A phenylalanine on the first strand of the target sat in the middle of this site, with a strand and a helix of the binder closing around it. The target was a Bet v I/Major latex protein domain-containing protein from Pentapetalae, and its partner was an 89-residue minibinder. Every structure and every effect on binding here was computed, and none was measured.

The target sequence was: MGVFTYESEVTSSVPPAKMFKAAILDSDNLIPKIRPQDIKSVEILQGQGGPGTIKKIHFGEGRKFKSMTHRVDAIDKENFTFSYTVIDGDVLTSGIESISHELKVVASPDGGCIYKNTKKYHTKAGVEISEEHVKGGKEESLALFKAIEAYVLAHPDAY

The starting binder was: QASEEIEELEEELREALREQDGEYLDERVSRTTTTTDDDGGETTTTVTITIRYRDDDGKDVAFTYTKDSDDPEDAVVRILRFFLRLFAS

Predicted starting complex, target first:
């Protein structure tokens, strides 16, 4: 078996509850509004937003892939955690069994937060993950975070 | 010969991270051999390599690659080469 893991931590002056609401709970509405070139729309295929919910993410014209499908695995609003798994889409190249995501927002001592992102590619033995896929995903994730942060800072009453 | 190649790859990786305006923070390599003891004992070696660095935005980043291998020295080389490709222009 093979597992490639990308982990990142980014600090922000946005308080943890606000960041969790904007970046996780409302992201399906927020991201298409502020970054339509990345995510055009989010379609709920099954469920009401909790664990077991199936979403189809339609990428914008600035992305290489057309869409991906998420299954929501867990939400913990008390501890600001969220996890989901990519279960379909052209991002799952041959030999990739799944891509799982774990997100966590932690309070920082100065009143802001630390945003933690963990992405795991689970592969069959002998399958090597594309470095271009990893580079692109890393850059896209950072750009989305920065856009969400800027929006929240510019709209202090929104979340 | 593999150990010399590994040392060379590790030095190249540190240099590549520095050129990305990042700071190379840590590298951790582990090898775990598991023997299942049913009808004859099977041995599997799992190689895990983690690199951590701080990028030019001050973000802490980690990459971890874990692979089962019957040739762990080669697995280490391949993972290090993959990490180098991550930082190639």
């Amino acid at each position: 078996m093979g597992v490639f893991t990308y982990e990142s931590e980014v600090t922000s002056s946005v308080p943890p509850a606000k960041m969790f609401k904007a970046a996780i709970l409302d992201s399906d509405n927020l991201i298409p509004k502020i970054r339509p070139q990345d995510i055009k729309s989010v379609e709920i295929l099954q469920g009401q937003g909790g664990p077991g919910t199936i979403k189809k993410i339609h990428f914008g014209e600035g992305r290489k892939f057309k869409s991906m499908t998420h299954r929501v695995d867990a939400i913990d609003k008390e501890n600001f955690t969220f996890s989901y798994t990519v279960i379909d889409g052209d991002v799952l190249t041959s030999g990739i069994e799944s891509i799982s995501h774990e997100l966590k927002v932690v309070a920082s001592p100065d009143g802001g937060c630390i945003y933690k992102n963990t992405k795991k590619y689970h592969t069959k033995a002998g399958v090597e993950i594309s470095e271009e896929h990893v580079k692109g995903g890393k850059e896209e994730s950072l750009a989305l975070f920065k856009a969400i942060e800027a929006y929240v800072l510019a709209h202090p009453d929104a979340y | 010969q593999a150990s010399e190649e590994i040392e060379e790859l590790e030095e190249e990786l540190r240099e590549a991270l520095r050129e990305q305006d990042g700071e190379y923070l840590d590298e951790r390599v582990s090898r775990t051999t598991t023997t299942t003891d049913d009808d004859g004992g099977e041995t599997t070696t799992t190689v895990t390599i983690t690199i951590r660095y701080r990028d030019d935005d001050g973000k802490d980043v980690a990459f971890t690659y874990t692979k089962d291998s019957d040739d762990p020295e080669d697995a280490v080389v391949r993972i290090l080469r993959f990490f180098l490709r991550l930082f190639a222009s």

The binder's third strand paired, backbone to backbone, with the target from Met1 to Glu9. Its second helix covered that phenylalanine, Phe4, and reached the target's helix around Glu131 and Lys135. Each mutant was made from the best design so far and compared with it.

Let us begin on the binder's third strand with Y65Q. The tyrosine had rested against the target's Val3 and Phe4. The substitution was predicted to leave binding about the same, and the starting design stayed. Glutamine still lay against Phe4, which may have been enough to stand in for the ring.

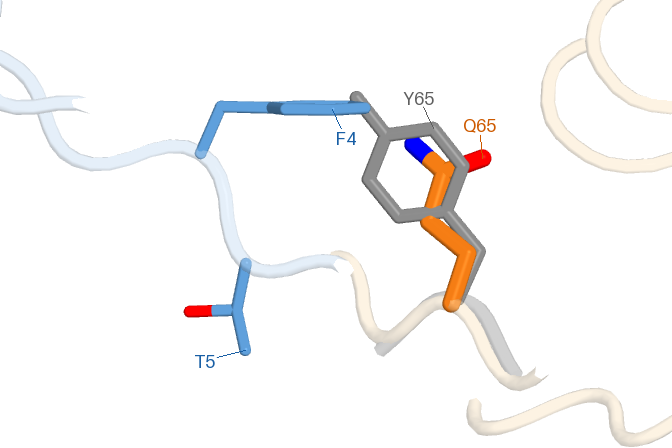
Y65Q beside the target's Phe4 and Thr5, with the old side chain in gray, the new one in orange and target residues in blue. The close-ups each come from a single predicted structure, whose polar contacts are dashed; the description keeps to bonds found in a majority of the models.

Near the start of that strand came D60T. The aspartate had shared a backbone hydrogen bond with the target's Glu9, bringing their negative charges close together. This mutant was predicted to improve binding and became the best design so far. Threonine kept the backbone bond, and elsewhere the binder's Arg78 gained a salt bridge to the target's Glu128. Relief of charge repulsion was the likely explanation.

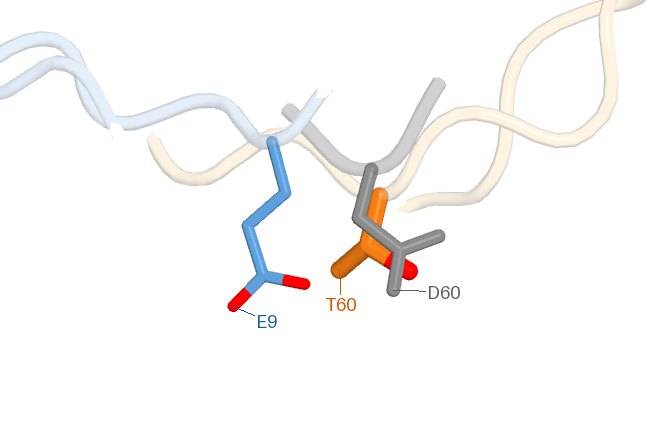
D60T opposite the target's Glu9.

Y65R and K67N were tried together, replacing the tyrosine on the target's Val3 and Phe4 and a lysine that only grazed its Met1. The pair was predicted to weaken binding greatly and was dropped. The binder shifted, with Arg65 now against the target's Tyr6, Asn67 without a lasting partner, and the backbone bond to the target's Glu7 gone. A charge may have suited the nonpolar patch poorly, although neither substitution was tested alone.

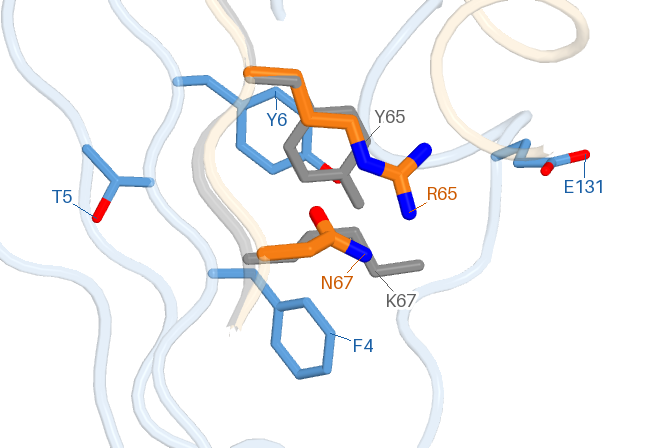
Y65R and K67N, with the target's Phe4, Thr5, Tyr6 and Glu131.

Now to the binder's helix, with F82L and L86F. Phe82 had touched the target's Phe4, Ile129 and Glu131, and Leu86 its Phe4, Glu131 and Val134. Swapping them was predicted to impair binding severely, so both stayed as they were. In the shifted complex, Leu82 kept only Glu131, while Phe86 met the target's Tyr6, Val134, Lys135 and Lys138. Neither covered Phe4, suggesting that shape mattered as well as hydrophobicity.

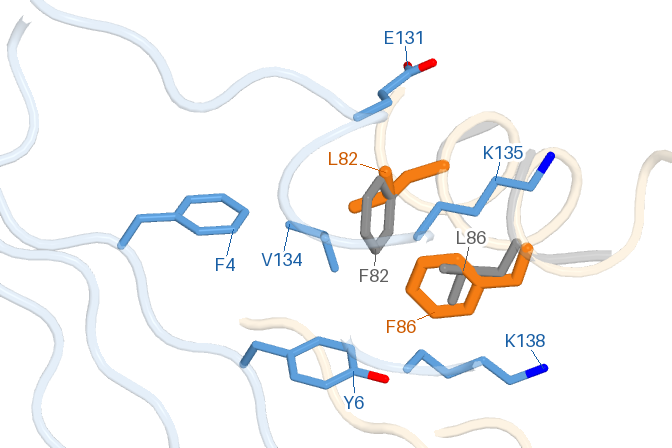
F82L and L86F among the target's Phe4, Tyr6, Glu131, Val134, Lys135 and Lys138.

F63Y with Y65H changed two rings on the binder's strand. Phe63 had contacted the target's Phe4 and Tyr6, and Tyr65 its Val3 and Phe4. Predicted binding hardly changed, and the mutant was not adopted. The binder did move: Tyr63 lay against the target's Tyr6, Ser8 and Lys138, while His65 kept Phe4 and hydrogen-bonded to the backbone of the target's Thr5. These gains may have offset losses such as the pairing with the target's Glu7.

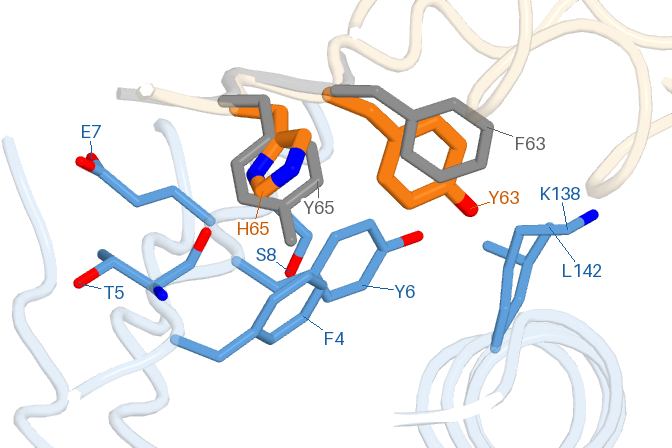
F63Y and Y65H along the target's strand from Phe4 to Ser8, with its Lys138 and Leu142.

Y65E, on its own, put an acid in place of the tyrosine on the target's Val3 and Phe4. It was predicted to weaken binding sharply and was discarded. The glutamate only brushed the target's Thr5 and Tyr6, and the displaced binder lost its backbone bond to Glu7. A carboxylate is costly to remove from water, and this nonpolar surface probably offered little in return.

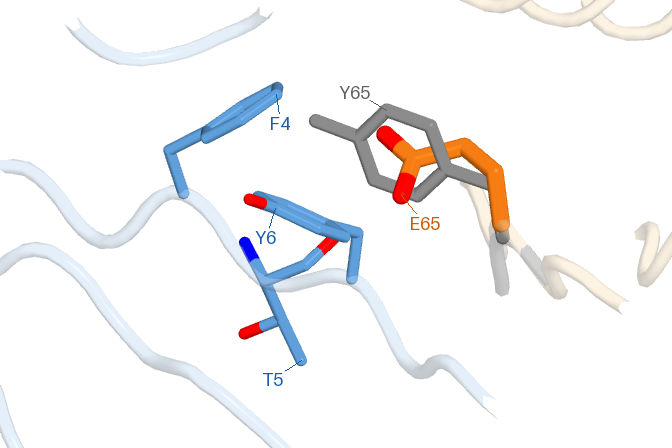
Y65E near the target's Phe4, Thr5 and Tyr6.

The next mutant combined D39S, in a binder loop with no stable target contact, and Y65F, which took the hydroxyl off that same tyrosine. Together they were predicted to impair binding, and neither was kept. Ser39 remained unengaged, and in a shifted pose Phe65 touched the target's Phe4 but no longer Val3. The tyrosine's polar tip may have helped position the strand, though an effect of the loop substitution could not be excluded.

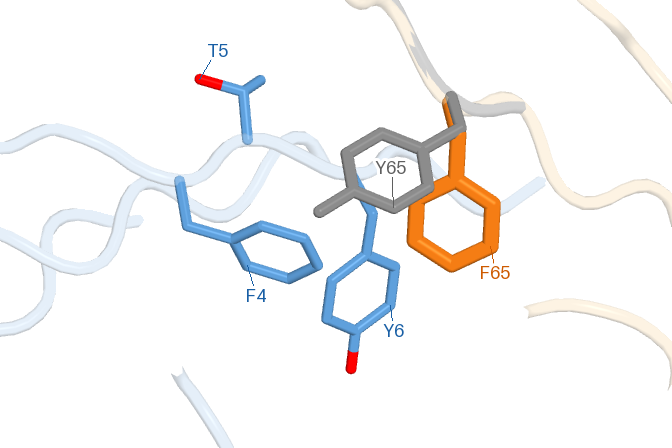
Y65F with the target's Phe4, Thr5 and Tyr6.

At the end of the binder's helix came L86F and F87H. Leu86 had sat against the target's Phe4, Glu131 and Val134, whereas Phe87 had scarcely reached its Lys135. This mutant was predicted to weaken binding and was set aside. Phe86 lay along the target's Glu131, Val134 and Lys135 but left Phe4, and His87 found no steady partner. Perhaps the ring could not fit where leucine had.

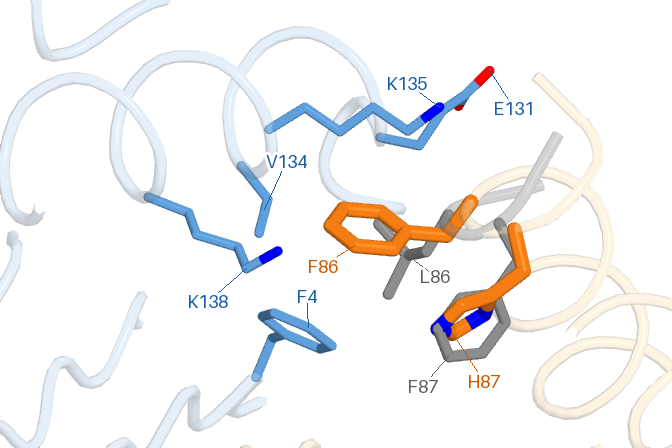
L86F and F87H facing the target's Phe4, Glu131, Val134, Lys135 and Lys138.

What about K67R with F82L? The lysine had made only glancing contact with the target's Met1, while the phenylalanine had spanned its Phe4, Ile129 and Glu131. The combination was predicted to impair binding and went no further. Arg67 formed a salt bridge to the target's Glu128, but the binder's Arg85 lost its own, and Leu82 hardly reached Phe4 or Ile129. Lost packing from the smaller side chain was a plausible cause.

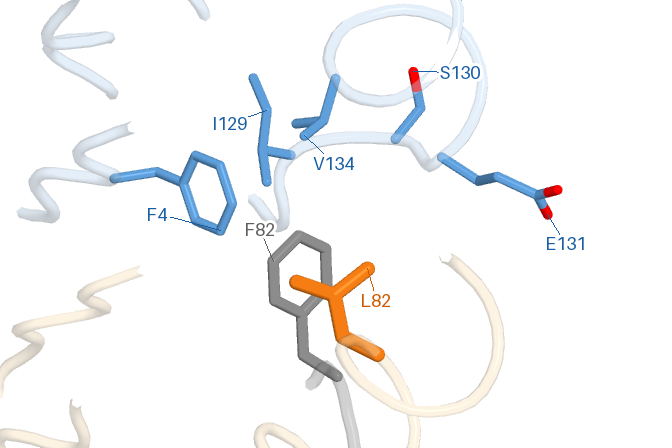
F82L beside the target's Phe4, Ile129, Ser130, Glu131 and Val134.

R78F and L86I both lay on the binder's helix. Arg78 had formed the salt bridge to the target's Glu128, and Leu86 had joined its Phe4, Glu131 and Val134. These substitutions were predicted to weaken binding, leaving the best design so far unchanged. Phe78 leaned on Glu128 with no charge to offer, and Ile86 retained only Phe4. Either the missing charge pair or isoleucine's different branching could have been responsible.

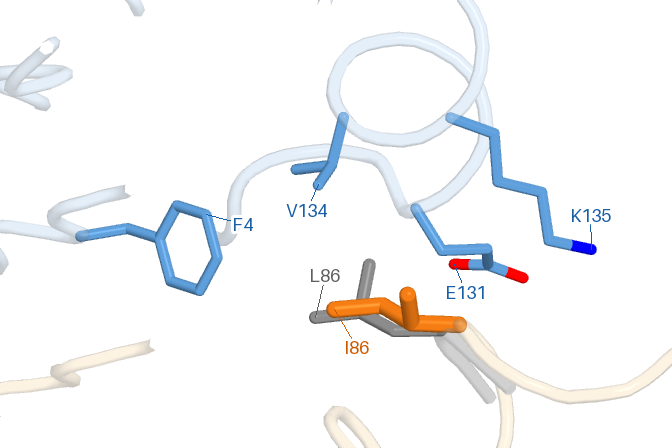
L86I with the target's Phe4, Glu131, Val134 and Lys135.

K67M and R85A replaced two basic binder residues. Lys67 had skimmed the target's Met1, while Arg85 had made salt bridges to its Glu128 and Glu131 and a backbone hydrogen bond to its Lys135. The mutant was predicted to impair binding and was not retained. Met67 had no lasting contact, and Ala85 merely touched Glu131. The arginine's charge had probably suited this acidic patch.

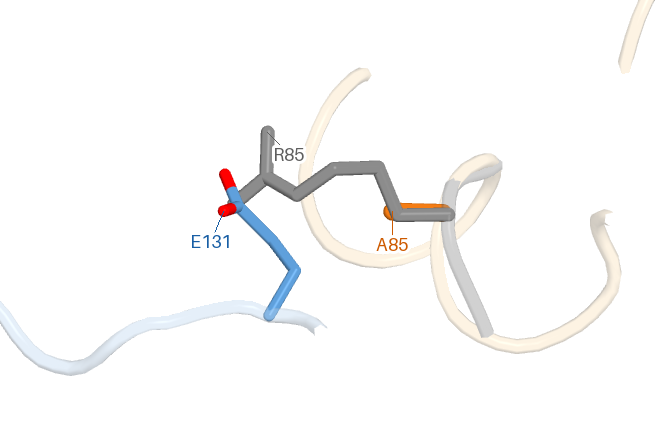
R85A next to the target's Glu131.

Then came A62R with F83W. The alanine had touched the target's Glu7 and paired with its backbone, and the phenylalanine had rested on the target's Phe4. The two were predicted to weaken binding substantially and were rejected. Arg62 added a salt bridge to Glu7, and Trp83 still met Phe4. However, the binder's Leu86 came off Phe4, and its Arg85 and Ala88 lost backbone bonds to the target's Lys135. The bulkier tryptophan may have disturbed the end of the helix.

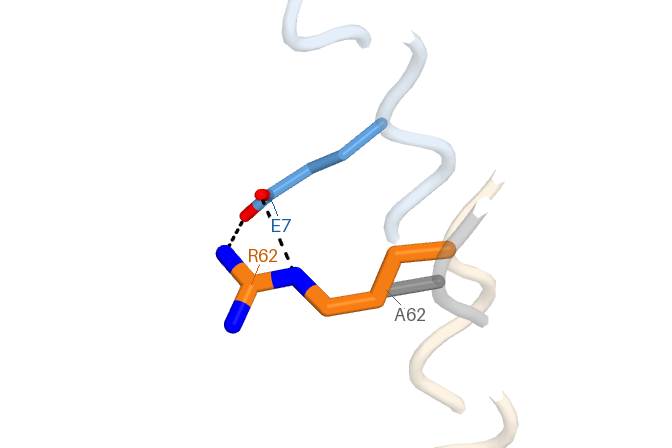
A62R across from the target's Glu7.

I49V and T60N changed an isoleucine on the binder's second strand, which had no regular target contact, and the threonine paired with the target's Glu9. This mutant was predicted to strengthen binding, and both substitutions were carried forward. Val49 stayed out of the interface and Asn60 kept the backbone bond. The target's Glu128 gained contact with the binder's Phe82 and lost its salt bridge to Arg78. These contacts did not explain the gain.

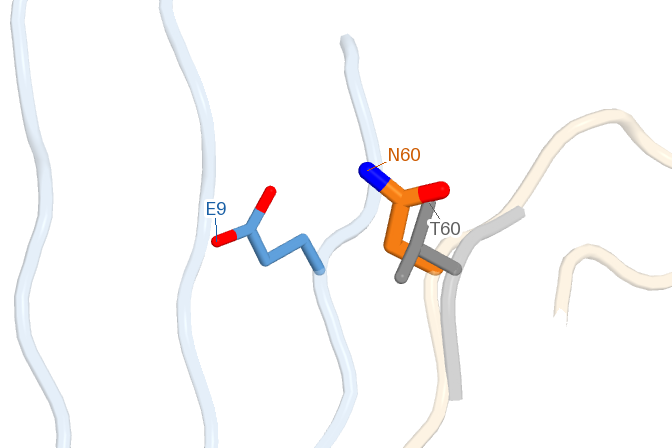
T60N opposite the target's Glu9.

V61Y and L86Y introduced two tyrosines. The binder's Val61 had touched the target's Tyr6, and Leu86 its Phe4, Glu131 and Val134. They were predicted to impair binding heavily, and neither was taken up. Tyr61 reached the target's Val10 and Leu142, while Tyr86 left Phe4 for the target's Tyr6, Lys135 and Lys138. Backbone pairing with Glu7 and Glu9 broke as the binder moved, probably to make room for the larger rings.

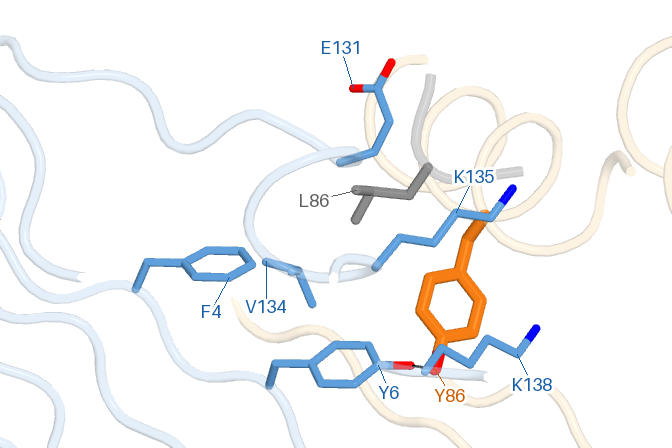
L86Y amid the target's Phe4, Tyr6, Glu131, Val134, Lys135 and Lys138.

V61I was paired with F63M, replacing the valine on the target's Tyr6 and the phenylalanine on its Phe4 and Tyr6. This pair was predicted to improve binding, giving a new best design so far. Ile61 kept Tyr6 and added the target's Ser8, while Met63 held both rings, although the binder's Phe82 and Arg85 lost contact with the target's Glu128. A slightly longer side chain beside a flexible one may have fitted more closely, but their contributions were not separated.

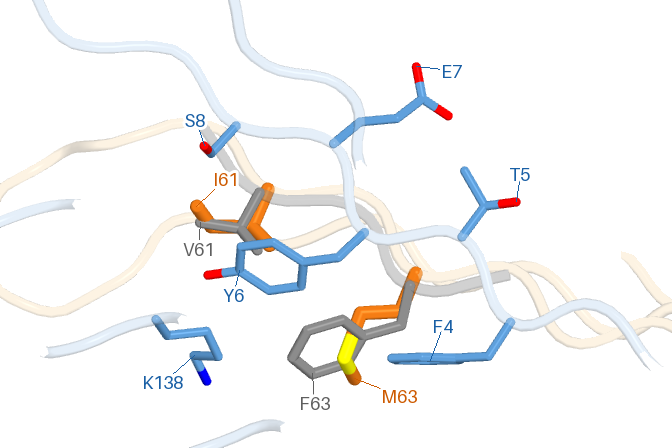
V61I and F63M against the target's strand from Phe4 to Ser8, with its Lys138.

A62G was tried with Y65Q. The alanine had lain against the target's Glu7, and the tyrosine by now touched its Val3, Phe4 and Ile129. The mutant was predicted to weaken binding and was left behind. Gly62 kept only the backbone bond. Gln65 touched Phe4 and hydrogen-bonded to the backbone of Val3, but the binder's Asp68 let go of the target's Met1. Glutamine had been tolerated earlier, so flexible glycine may have loosened the strand, or the tyrosine may have mattered more in this background.

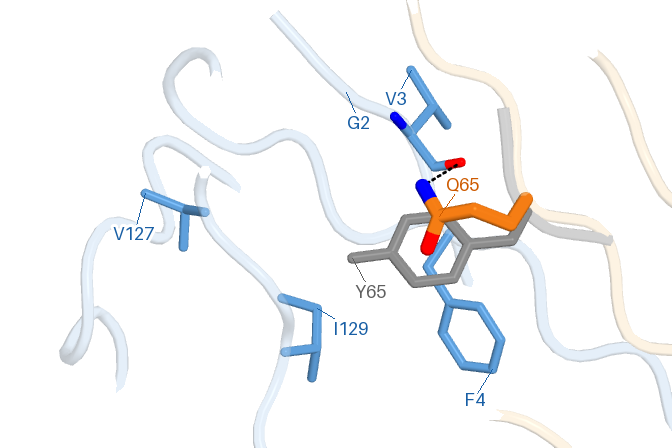
Y65Q among the target's Gly2, Val3, Phe4, Val127 and Ile129.

The best design overall therefore carried I49V, D60N (by way of threonine), V61I and F63M. It was predicted to bind far better than the starting design, with a confidently modelled interface.

Its sequence was: QASEEIEELEEELREALREQDGEYLDERVSRTTTTTDDDGGETTTTVTVTIRYRDDDGKNIAMTYTKDSDDPEDAVVRILRFFLRLFAS

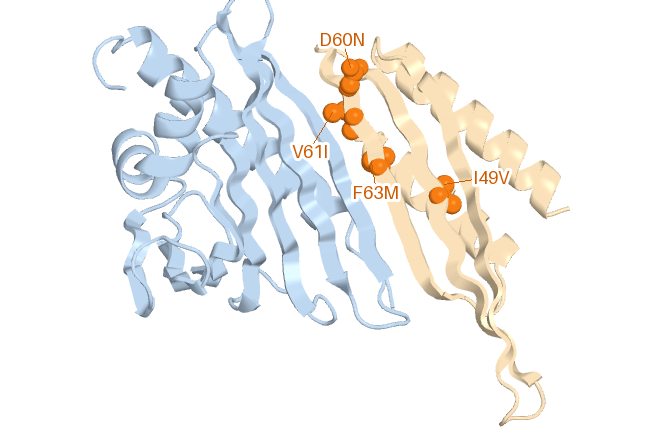
The final complex, with the target in pale blue, the binder in pale orange and the side chains that differ from the start as orange spheres.

So what did this target want from a binder? The predictions favored a strand whose positions 60, 62, 64, 66 and 68 stayed paired with the target's backbone from Glu9 to Met1, with an uncharged residue at 60 opposite Glu9. Over the target's Tyr6 and Phe4, they favored medium-sized nonpolar side chains, isoleucine at 61 together with methionine at 63. Position 65 kept its tyrosine and sometimes tolerated a neutral polar replacement. On the binder's helix, the preferred set was Phe82, Phe83 and Leu86 around the target's Phe4, with Arg85 answering the charge of its Glu131.

The predictions disfavored an acid at 60 and mutants with either charge at 65. Mutants with leucine at 82, tryptophan at 83, alanine at 85, a ring or isoleucine at 86, tyrosine at 61 or glycine at 62 also fared worse, though each carried a second substitution. In these models, new salt bridges did not rescue mutants whose helix had lost its hold on the target's Phe4.